Researcher: The binder covers a patch of a bacterial DUF4248 domain-containing protein where helices lie alongside loops from both ends of the chain.

The target sequence is: MEDEPVFRIRTYRKKELAHLYCPDITERCAIRTLTHWIKLNKELYAALLHTGYTPRARTFVPKQVSIIVRYLDEP

The starting antibody Fv is: VH: QVQLVQSGAEVKKPGASVKVSCKASGYTFNSGSLHWVRQAPGQGLEWIGYIKVFPGIPYYNQKFKNRVTMTRDTSTSTAYMELSRLRSEDTAVYYCARTEFREEIERKIIDIWGQGTTLTVSS VL: DIQMTQSPSSLSASVGDRVTITCKASQSLSSNGNNYLNWYQQKPGKAPKLLIYAASYLQSGVPSRFSGSGSGTDFTLTISPVQAEDFATYYCQQDYSKPLTFGAGTKLELK

Co-folded model of the target and the binder:
């Protein structure tokens, strides 16, 4: 893999995006970590909930990814 | 108004370490990242790395990876960069710079810089 | 690492002139219609100031006499008309990949 230098706003599976943010731990731990970061950042969490996000979501649509990048920066 | 205020000038001997601070005000510190860039006398700009303030994860230019540590203290809205095993080639002005999200392109851009911290490394 | 080549390294211009500074990247800085190229102005003894981001977007508070264009590997910064306060060094910077890299700078001298 891959031509990695450029992160793009697109649809991601939660596991895929979590791995990009946390590449050095297991996928399960990465998902938990990203979910925890989202909940811990009150402004991020509120913005995502407004889009219909729930902690059990498996996919982020482009608008949700853009919101995540606004608060957590690019992976 | 957004402001980044850096610590004062430093004079160090080869082999020593330096820690530069960058205090942020006028924006939400936790929602951004802070970059560190240096400029040797009469030279261009060189990127050292950055730190995501939340959750505190740094990324370093490989050139500096074994000598640089970036941290931050969210309670004081202050970022730090420490450079160890200093050499005369590390003589430069060190800048911190913050990013802000741009809606048109959906990404963060470095837009505001601190005033710079002069480091002189000499015997 | 992406190398950024600016030209010219220096130039002289009179107030009222049109100047063009170029920046060439060692690989494309474009993806999905986005350009990963920014321009900064730096005056002696001062920190850089953002002028243009994403090749062509003017930063808030920057006069409209500054404009940027280009895509792929070739980008330009245009100043028209040059004013006395535009004496400075101009840097292009790519944010396509890490490490972030800057051009070597173009020094604009008035006269």
């Amino acid at each position: 893999m891959e031509d990695e230098p450029v992160f793009r706003i697109r649809t991601y599976r939660k596991k895929e995006l979590a791995h990009l943010y946390c590449p050095d731990i297991t996928e399960r731990c990465a998902i938990r970590t990203l979910t925890h970061w989202i909940k811990l950042n009150k402004e991020l969490y509120a913005a995502l909930l407004h889009t219909g996000y729930t902690p059990r979501a498996r996919t982020f649509v482009p608008k949700q990814v853009s919101i995540i990048v606004r608060y957590l920066d690019e992976p | 108004q957004v402001q980044l205020v850096q610590s004062g000038a430093e004079v160090k001997k080869p082999g020593a370490s330096v820690k530069v601070s960058c205090k942020a005000s006028g924006y939400t510190f936790n929602s951004g990242s802070l970059h560190w860039v240096r400029q040797a006398p009469g030279q261009g700009l060189e990127w050292i790395g950055y730190i995501k303030v939340f959750p505190g994860i740094p990324y370093y230019n490989q050139k500096f990876k074994n000598r640089v540590t970036m941290t931050r203290d969210t309670s004081t809205s202050t970022a730090y960069m420490e450079l160890s095993r200093l050499r005369s080639e590390d003589t430069a002005v060190y800048y911190c710079a913050r990013t802000e999200f741009r809606e048109e392109i959906e990404r963060k851009i470095i837009d505001i810089w601190g005033q710079g911290t002069t480091l002189t490394v000499s015997s | 690492d992406i190398q950024m080549t600016q030209s010219p390294s220096s130039l002289s211009a009179s107030v009222g002139d049109r100047v063009t500074i170029t920046c060439k990247a060692s690989q494309s800085l474009s993806s999905n219609g986005n350009n990963y190229l920014n321009w900064y102005q730096q005056k002696p003894g001062k920190a850089p100031k953002l002028l243009i981001y994403a090749a062509s977007y003017l930063q808030s508070g920057v006069p409209s006499r500054f404009s940027g264009s280009g895509s792929g590997t070739d980008f330009t910064l245009t100043i028209s008309p040059v004013q006395a306060e535009d004496f400075a060094t101009y840097y292009c910077q790519q944010d396509y990949s890490k490490p972030l890299t800057f051009g070597a700078g173009t020094k604009l001298e008035l006269k």

How do they meet?

Modeller: The heavy chain covers the target's helical surface around Trp37 and Arg70 and its acidic tail at Asp73 and Glu74, while the light chain rests on target Val6. All structures and outcomes here are computed predictions, untested by experiment. Numbering is sequential along each chain. I mark binder residues as heavy-chain or light-chain; all others are the target's. Each step builds on the best design so far, the incumbent, and is compared with it.

Researcher: What does heavy-chain Phe101Tyr do in CDR-H3?

Modeller: It is expected to hurt, so the starting design stays. The phenylalanine lies against target Val69 and Arg70. Tyrosine keeps Arg70, loses Val69 and hydrogen-bonds to Ser66, while heavy-chain Glu106 loses its own bond to that serine. The added hydroxyl may be competing for an occupied partner.

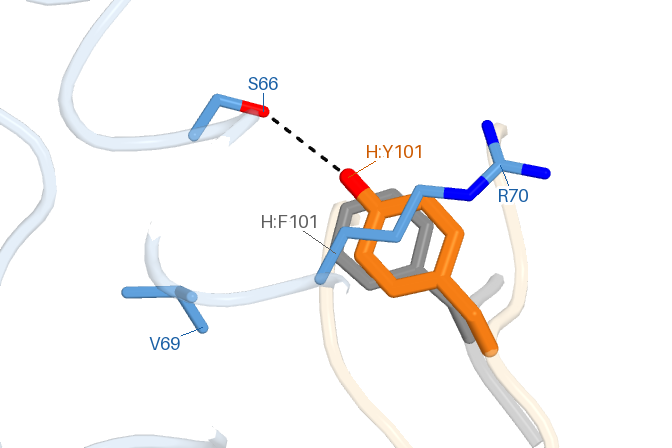
Heavy-chain Phe101Tyr, with the old side chain gray, the new one orange, and target Ser66, Val69 and Arg70 blue. Throughout, dashed lines are the polar contacts of just the one model drawn; a bond that most other predictions lack is treated as absent in the text.

Researcher: And light-chain Ser31Ala, in CDR-L1?

Modeller: That is expected to help, and it enters the incumbent. Serine only grazes target Val6, whereas alanine settles against it. Removing the hydroxyl probably makes a better neighbour for the nonpolar valine.

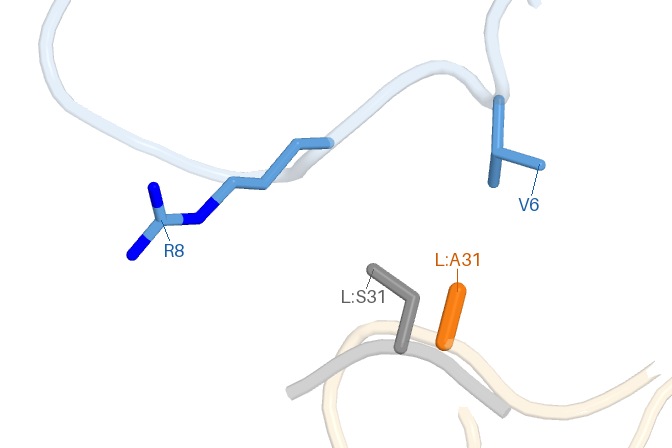
Light-chain Ser31Ala beside target Val6 and Arg8.

Researcher: How does heavy-chain Phe101Tyr fare on that background?

Modeller: Again it is expected to hurt, and it is dropped. The ring keeps target Arg70 but leaves Val69. Heavy-chain Glu106 again loses Ser66, this time with no replacement bond from the tyrosine.

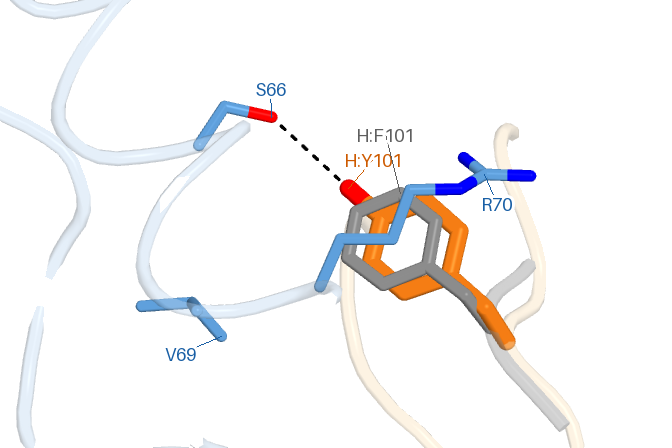
Heavy-chain Phe101Tyr with target Ser66, Val69 and Arg70.

Researcher: Suppose heavy-chain Phe101Tyr comes with heavy-chain Ile57Phe in CDR-H2?

Modeller: The pair is expected to hurt badly and is not kept. Isoleucine touches target Trp37, but its replacement finds no stable contact, and the tyrosine gives up Val69. Hydrogen bonds from heavy-chain Lys52 to the Leu72 backbone and heavy-chain Glu106 to Ser66 disappear. Heavy-chain Tyr59 now meets Glu4, and light-chain Asp1 makes a backbone hydrogen bond with Asp3, bringing like charges close. Such scattered changes suggest a shifted fit.

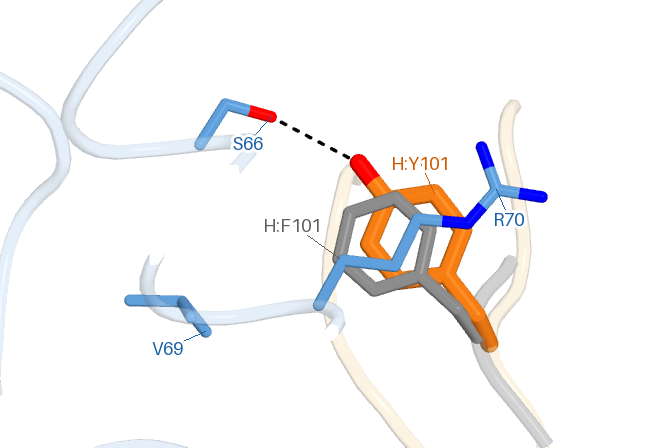
Heavy-chain Phe101Tyr near target Ser66, Val69 and Arg70.

Researcher: What about heavy-chain Lys52Gly, in CDR-H2?

Modeller: It is expected to hurt greatly, so lysine stays. The lysine lies along target Asp73 and donates hydrogen bonds to the backbones of Leu72 and Glu74. Glycine has no side chain to reach them, which may remove an anchor, though this variant's position on the target cannot be predicted reliably.

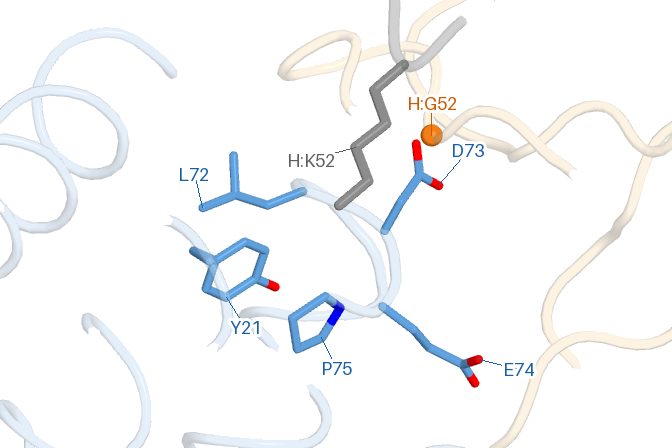
Heavy-chain Lys52Gly with target Tyr21, Leu72, Asp73, Glu74 and Pro75.

Researcher: What comes of heavy-chain Glu106Gly in CDR-H3 with light-chain Tyr36Trp in CDR-L1?

Modeller: Together they are expected to help, and both carry forward. Glycine gives up the bond to target Ser66 and only brushes Ile9 and Glu74, while tryptophan rests on Val6 as tyrosine does. Heavy-chain Arg107 gains packing against Val6 and Glu74, plus a salt bridge to Glu74. Glycine's flexibility may let that arginine move in, but neither substitution can be credited alone.

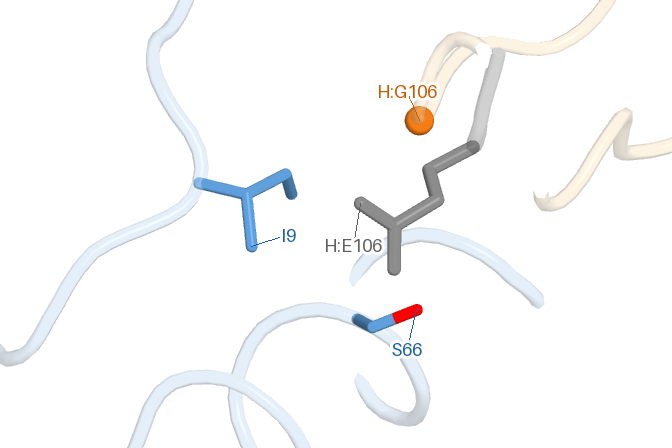
Heavy-chain Glu106Gly beside target Ile9 and Ser66.

Researcher: And heavy-chain Tyr50His in CDR-H2, paired with heavy-chain Gly106Ala?

Modeller: This step is expected to hurt, leaving the incumbent in place. Tyrosine skims target Asp73 and Glu74, while histidine has no lasting contact. Alanine, like glycine, brushes Ile9 and Glu74. Elsewhere, heavy-chain Phe101 loses Val69, and light-chain Asn32 loses a hydrogen bond to the Val6 backbone. Either substitution could be disturbing the loops.

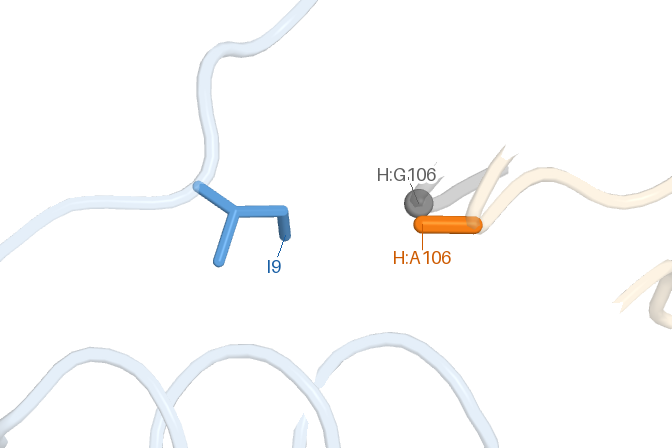
Heavy-chain Gly106Ala near target Ile9.

Researcher: How about heavy-chain Phe54Val, in CDR-H2?

Modeller: Valine is expected to hurt severely and is rejected. The phenylalanine ring nestles among target Trp37, Leu40, Asn41 and Leu72, whereas valine scarcely reaches Asn41, Tyr71 and Leu72. It seems too short for this largely hydrophobic patch, and a new salt bridge from heavy-chain Lys108 to Asp73 does not compensate.

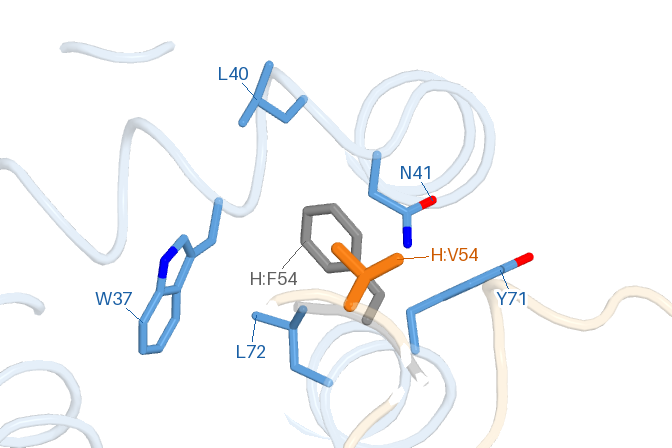
Heavy-chain Phe54Val with target Trp37, Leu40, Asn41, Tyr71 and Leu72.

Researcher: What does heavy-chain Lys108Asn do in CDR-H3?

Modeller: It is expected to help and joins the incumbent. Lysine leans on target Arg70 and hydrogen-bonds to its backbone. Asparagine instead bonds to the Val69 backbone and to Asp73, which it also lies against. In CDR-H1, heavy-chain Asn30 gains hydrogen bonds to Asn41 and Glu43, and heavy-chain Gly32 pairs backbone to backbone with Arg70. The shorter side chain may allow closer seating, outweighing a lost salt bridge between heavy-chain Glu103 and Arg70.

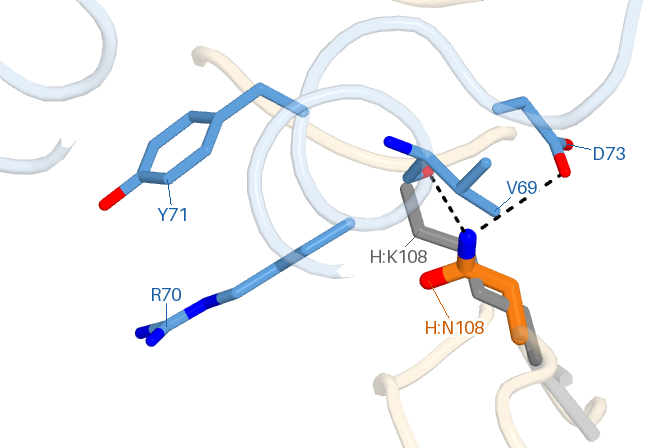
Heavy-chain Lys108Asn with target Val69, Arg70, Tyr71 and Asp73.

Researcher: What if heavy-chain Asn30Glu accompanies heavy-chain Phe101Tyr?

Modeller: Little change is expected, and neither is adopted. Glutamate keeps the backbone bond to target Asn41 but loses the bond to Glu43, a fellow acid. Tyrosine preserves the ring's current packing against Ser66, Val69 and Arg70 and adds a bond to Ser66. Heavy-chain Ser31 gains a bond to the Arg70 backbone, while heavy-chain Arg107 loses its packing against Val6 and Glu74. Gains and losses appear to cancel.

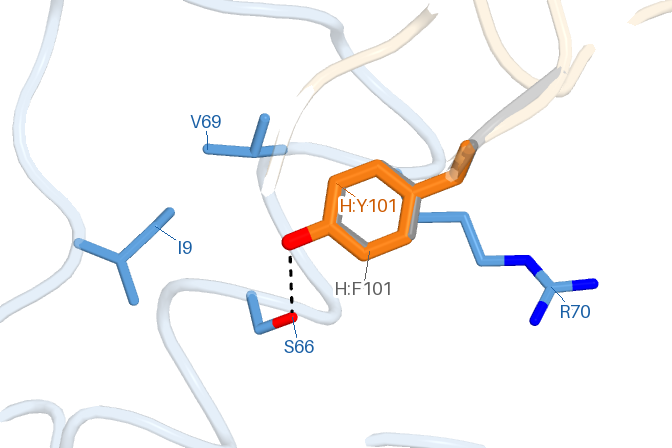
Heavy-chain Phe101Tyr with target Ile9, Ser66, Val69 and Arg70.

Researcher: And heavy-chain Ser31Ala, in CDR-H1, with heavy-chain Phe101Tyr?

Modeller: That is expected to be about neutral, so the incumbent stands. Alanine touches target Tyr71 just as serine does, and tyrosine again adds its bond to Ser66. Possibly offsetting this, heavy-chain Asn30 loses Glu43, and heavy-chain Arg107 sheds the same packing as before.

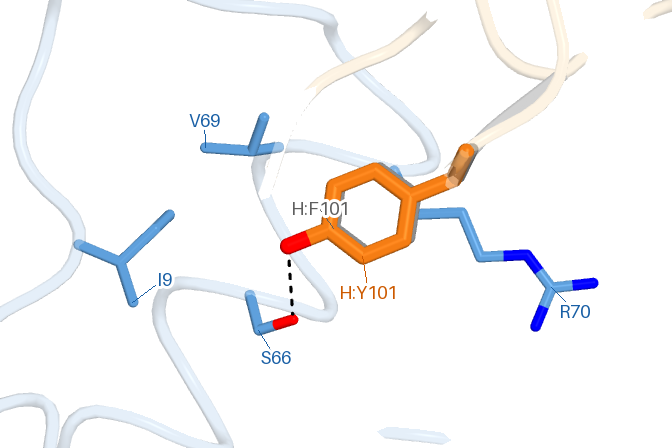
Heavy-chain Phe101Tyr beside target Ile9, Ser66, Val69 and Arg70.

Researcher: How do heavy-chain Phe54Leu and heavy-chain Pro55Ile fare together in CDR-H2?

Modeller: They are expected neither to help nor to hurt, and are left out. Leucine holds target Asn41 and Leu72 but loses Trp37 and Leu40. Isoleucine maintains proline's contact with Trp37, and heavy-chain Arg107 slips off Val6. Leucine's reach may fill the patch better than valine's, although the isoleucine could also be compensating.

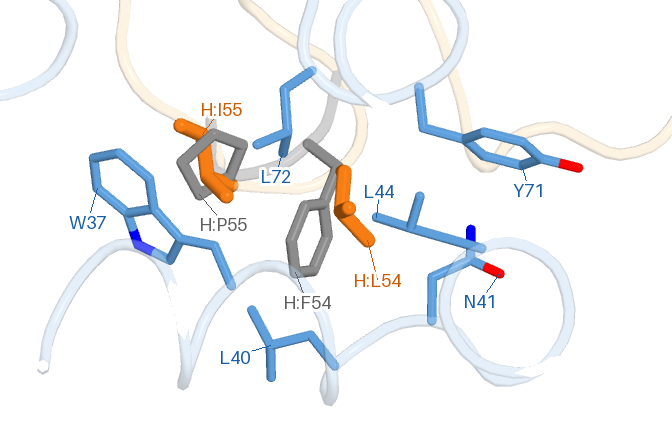
Heavy-chain Phe54Leu and Pro55Ile with target Trp37, Leu40, Asn41 and Leu72.

Researcher: What about heavy-chain Phe101Tyr alone on this incumbent?

Modeller: Now it is expected to make little difference, and phenylalanine remains. Tyrosine keeps the ring's contacts and bonds to target Ser66, but packing is lost from heavy-chain Arg107 to Val6 and Glu74, and from light-chain Ser97 to Pro5. The earlier penalty may be absent because Val69 stays covered and there is no heavy-chain Glu106 bond to disrupt.

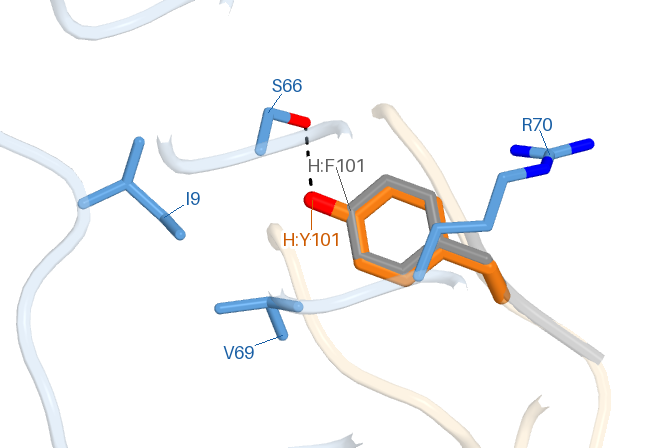
Heavy-chain Phe101Tyr near target Ile9, Ser66, Val69 and Arg70.

Researcher: What follows from light-chain Ala31Glu?

Modeller: Glutamate is expected to hurt, so alanine is retained. Both touch target Val6, but light-chain Asn32 loses its bond to the Phe7 backbone, and heavy-chain Arg107 loses its packing against Val6 and Glu74. Since alanine also outperforms serine, this site probably prefers something small and nonpolar.

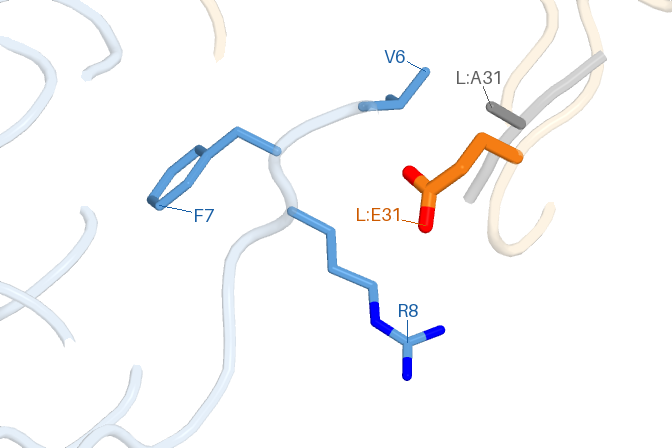
Light-chain Ala31Glu with target Val6, Phe7 and Arg8.

Researcher: And heavy-chain Asn108Met?

Modeller: No real change is expected, and asparagine stays. Methionine trades the hydrogen bonds to target Val69 and Asp73 for packing against Val69, Asp73 and Glu74, plus a backbone bond to Glu74. Packing of heavy-chain Arg107 against Glu74 and light-chain Ser97 against Pro5 is lost. Different uncharged side chains seem able to serve here.

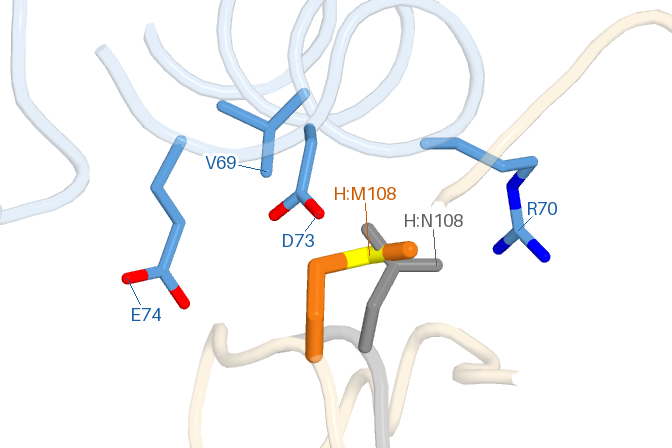
Heavy-chain Asn108Met with target Val69, Arg70, Asp73 and Glu74.

Researcher: How does heavy-chain Arg107Gln fare, next door in CDR-H3?

Modeller: This substitution is expected to hurt and is discarded. Glutamine still touches target Glu74, but a neutral hydrogen bond replaces the salt bridge, and the Val6 contact goes. Other steps lose that Val6 contact without penalty, so the charge is probably what matters.

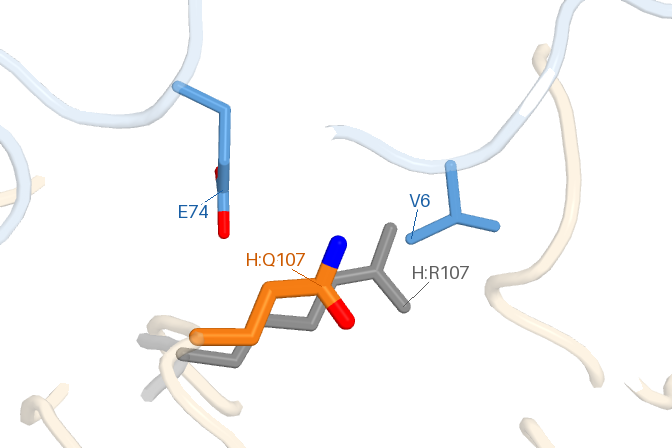
Heavy-chain Arg107Gln beside target Val6 and Glu74.

Researcher: What about light-chain Asn32Trp, in CDR-L1?

Modeller: The expected result is roughly a tie, so the incumbent holds. Asparagine hydrogen-bonds to the target's Phe7 backbone and to Arg8, which it also rests against. Tryptophan bonds to the Val6 backbone and lies across Val6 and Arg8, apparently an even exchange of polar contact for packing.

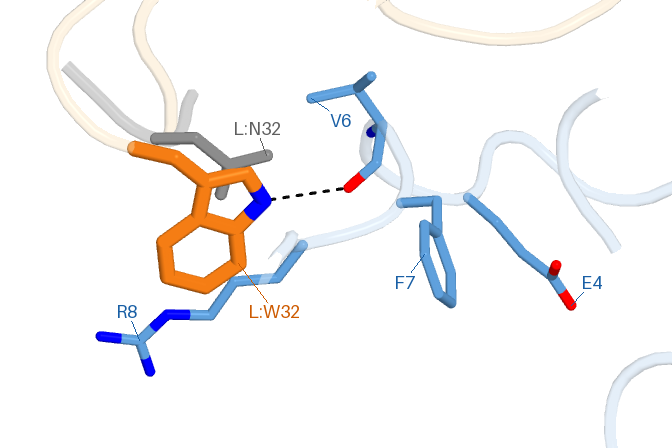
Light-chain Asn32Trp with target Glu4, Val6, Phe7 and Arg8.

Researcher: And heavy-chain Gly32Trp, in CDR-H1?

Modeller: It is expected to hurt, and glycine is kept. Glycine's backbone hydrogen-bonds to the backbones of target Arg70 and Tyr71, while tryptophan makes no persistent contact. Its bulk probably prevents so close an approach.

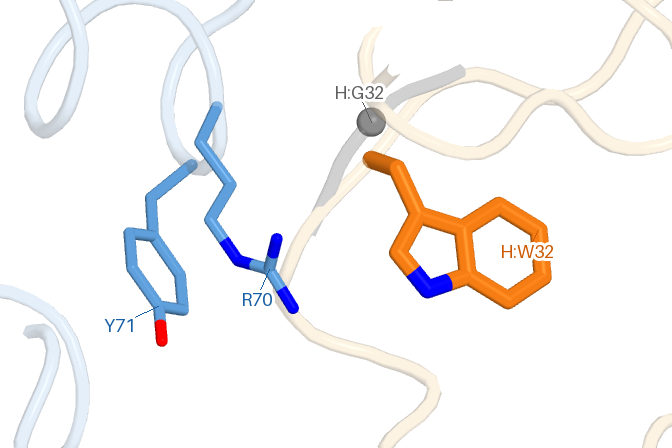
Heavy-chain Gly32Trp near target Arg70 and Tyr71.

Researcher: Where does that leave the design?

Modeller: The overall best carries heavy-chain Glu106Gly and Lys108Asn with light-chain Ser31Ala and Tyr36Trp. It is predicted to be far better than the start, and its interface is modelled with confidence.

Its sequence is: VH: QVQLVQSGAEVKKPGASVKVSCKASGYTFNSGSLHWVRQAPGQGLEWIGYIKVFPGIPYYNQKFKNRVTMTRDTSTSTAYMELSRLRSEDTAVYYCARTEFREEIGRNIIDIWGQGTTLTVSS VL: DIQMTQSPSSLSASVGDRVTITCKASQSLSANGNNWLNWYQQKPGKAPKLLIYAASYLQSGVPSRFSGSGSGTDFTLTISPVQAEDFATYYCQQDYSKPLTFGAGTKLELK

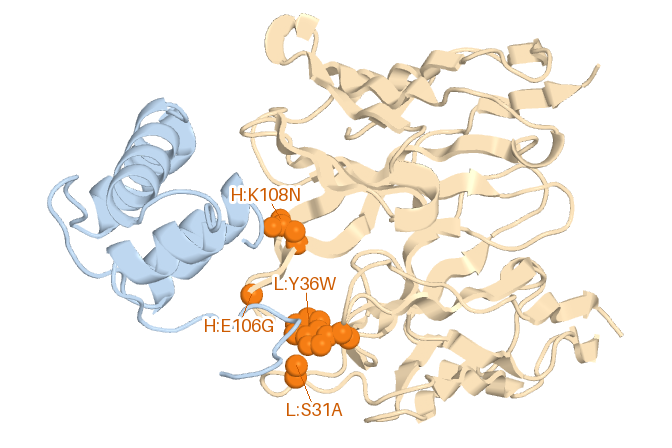
The whole final complex, with the target pale blue, the binder pale orange, and side chains that differ from the start as orange spheres.

Researcher: What does this target want from a binder?

Modeller: On the helices, the predictions favor large hydrophobic side chains: heavy-chain Phe54 against target Trp37 and Leu72, flanked by heavy-chain Pro55 and Ile57, and heavy-chain Phe101 against Val69 and Arg70. They also favor tiny heavy-chain Gly32 where the backbones meet.

At the acidic tail, they favor positive heavy-chain Lys52 and Arg107, with uncharged asparagine or methionine at heavy-chain 108. Around target Val6, they favor small, nonpolar light-chain Ala31 alongside aromatic light-chain Trp36 and Tyr96, although the tryptophan is supported only as a pair with heavy-chain Gly106, and that tyrosine is never varied.

They argue against stripping heavy-chain Lys52 of its side chain, shrinking heavy-chain Phe54 to valine, neutralizing heavy-chain Arg107, adding bulk at heavy-chain Gly32 or placing an acid at light-chain 31. Tyrosine at heavy-chain 101 is neutral at best, so an extra hydrogen bond should be weighed against the contacts lost around it.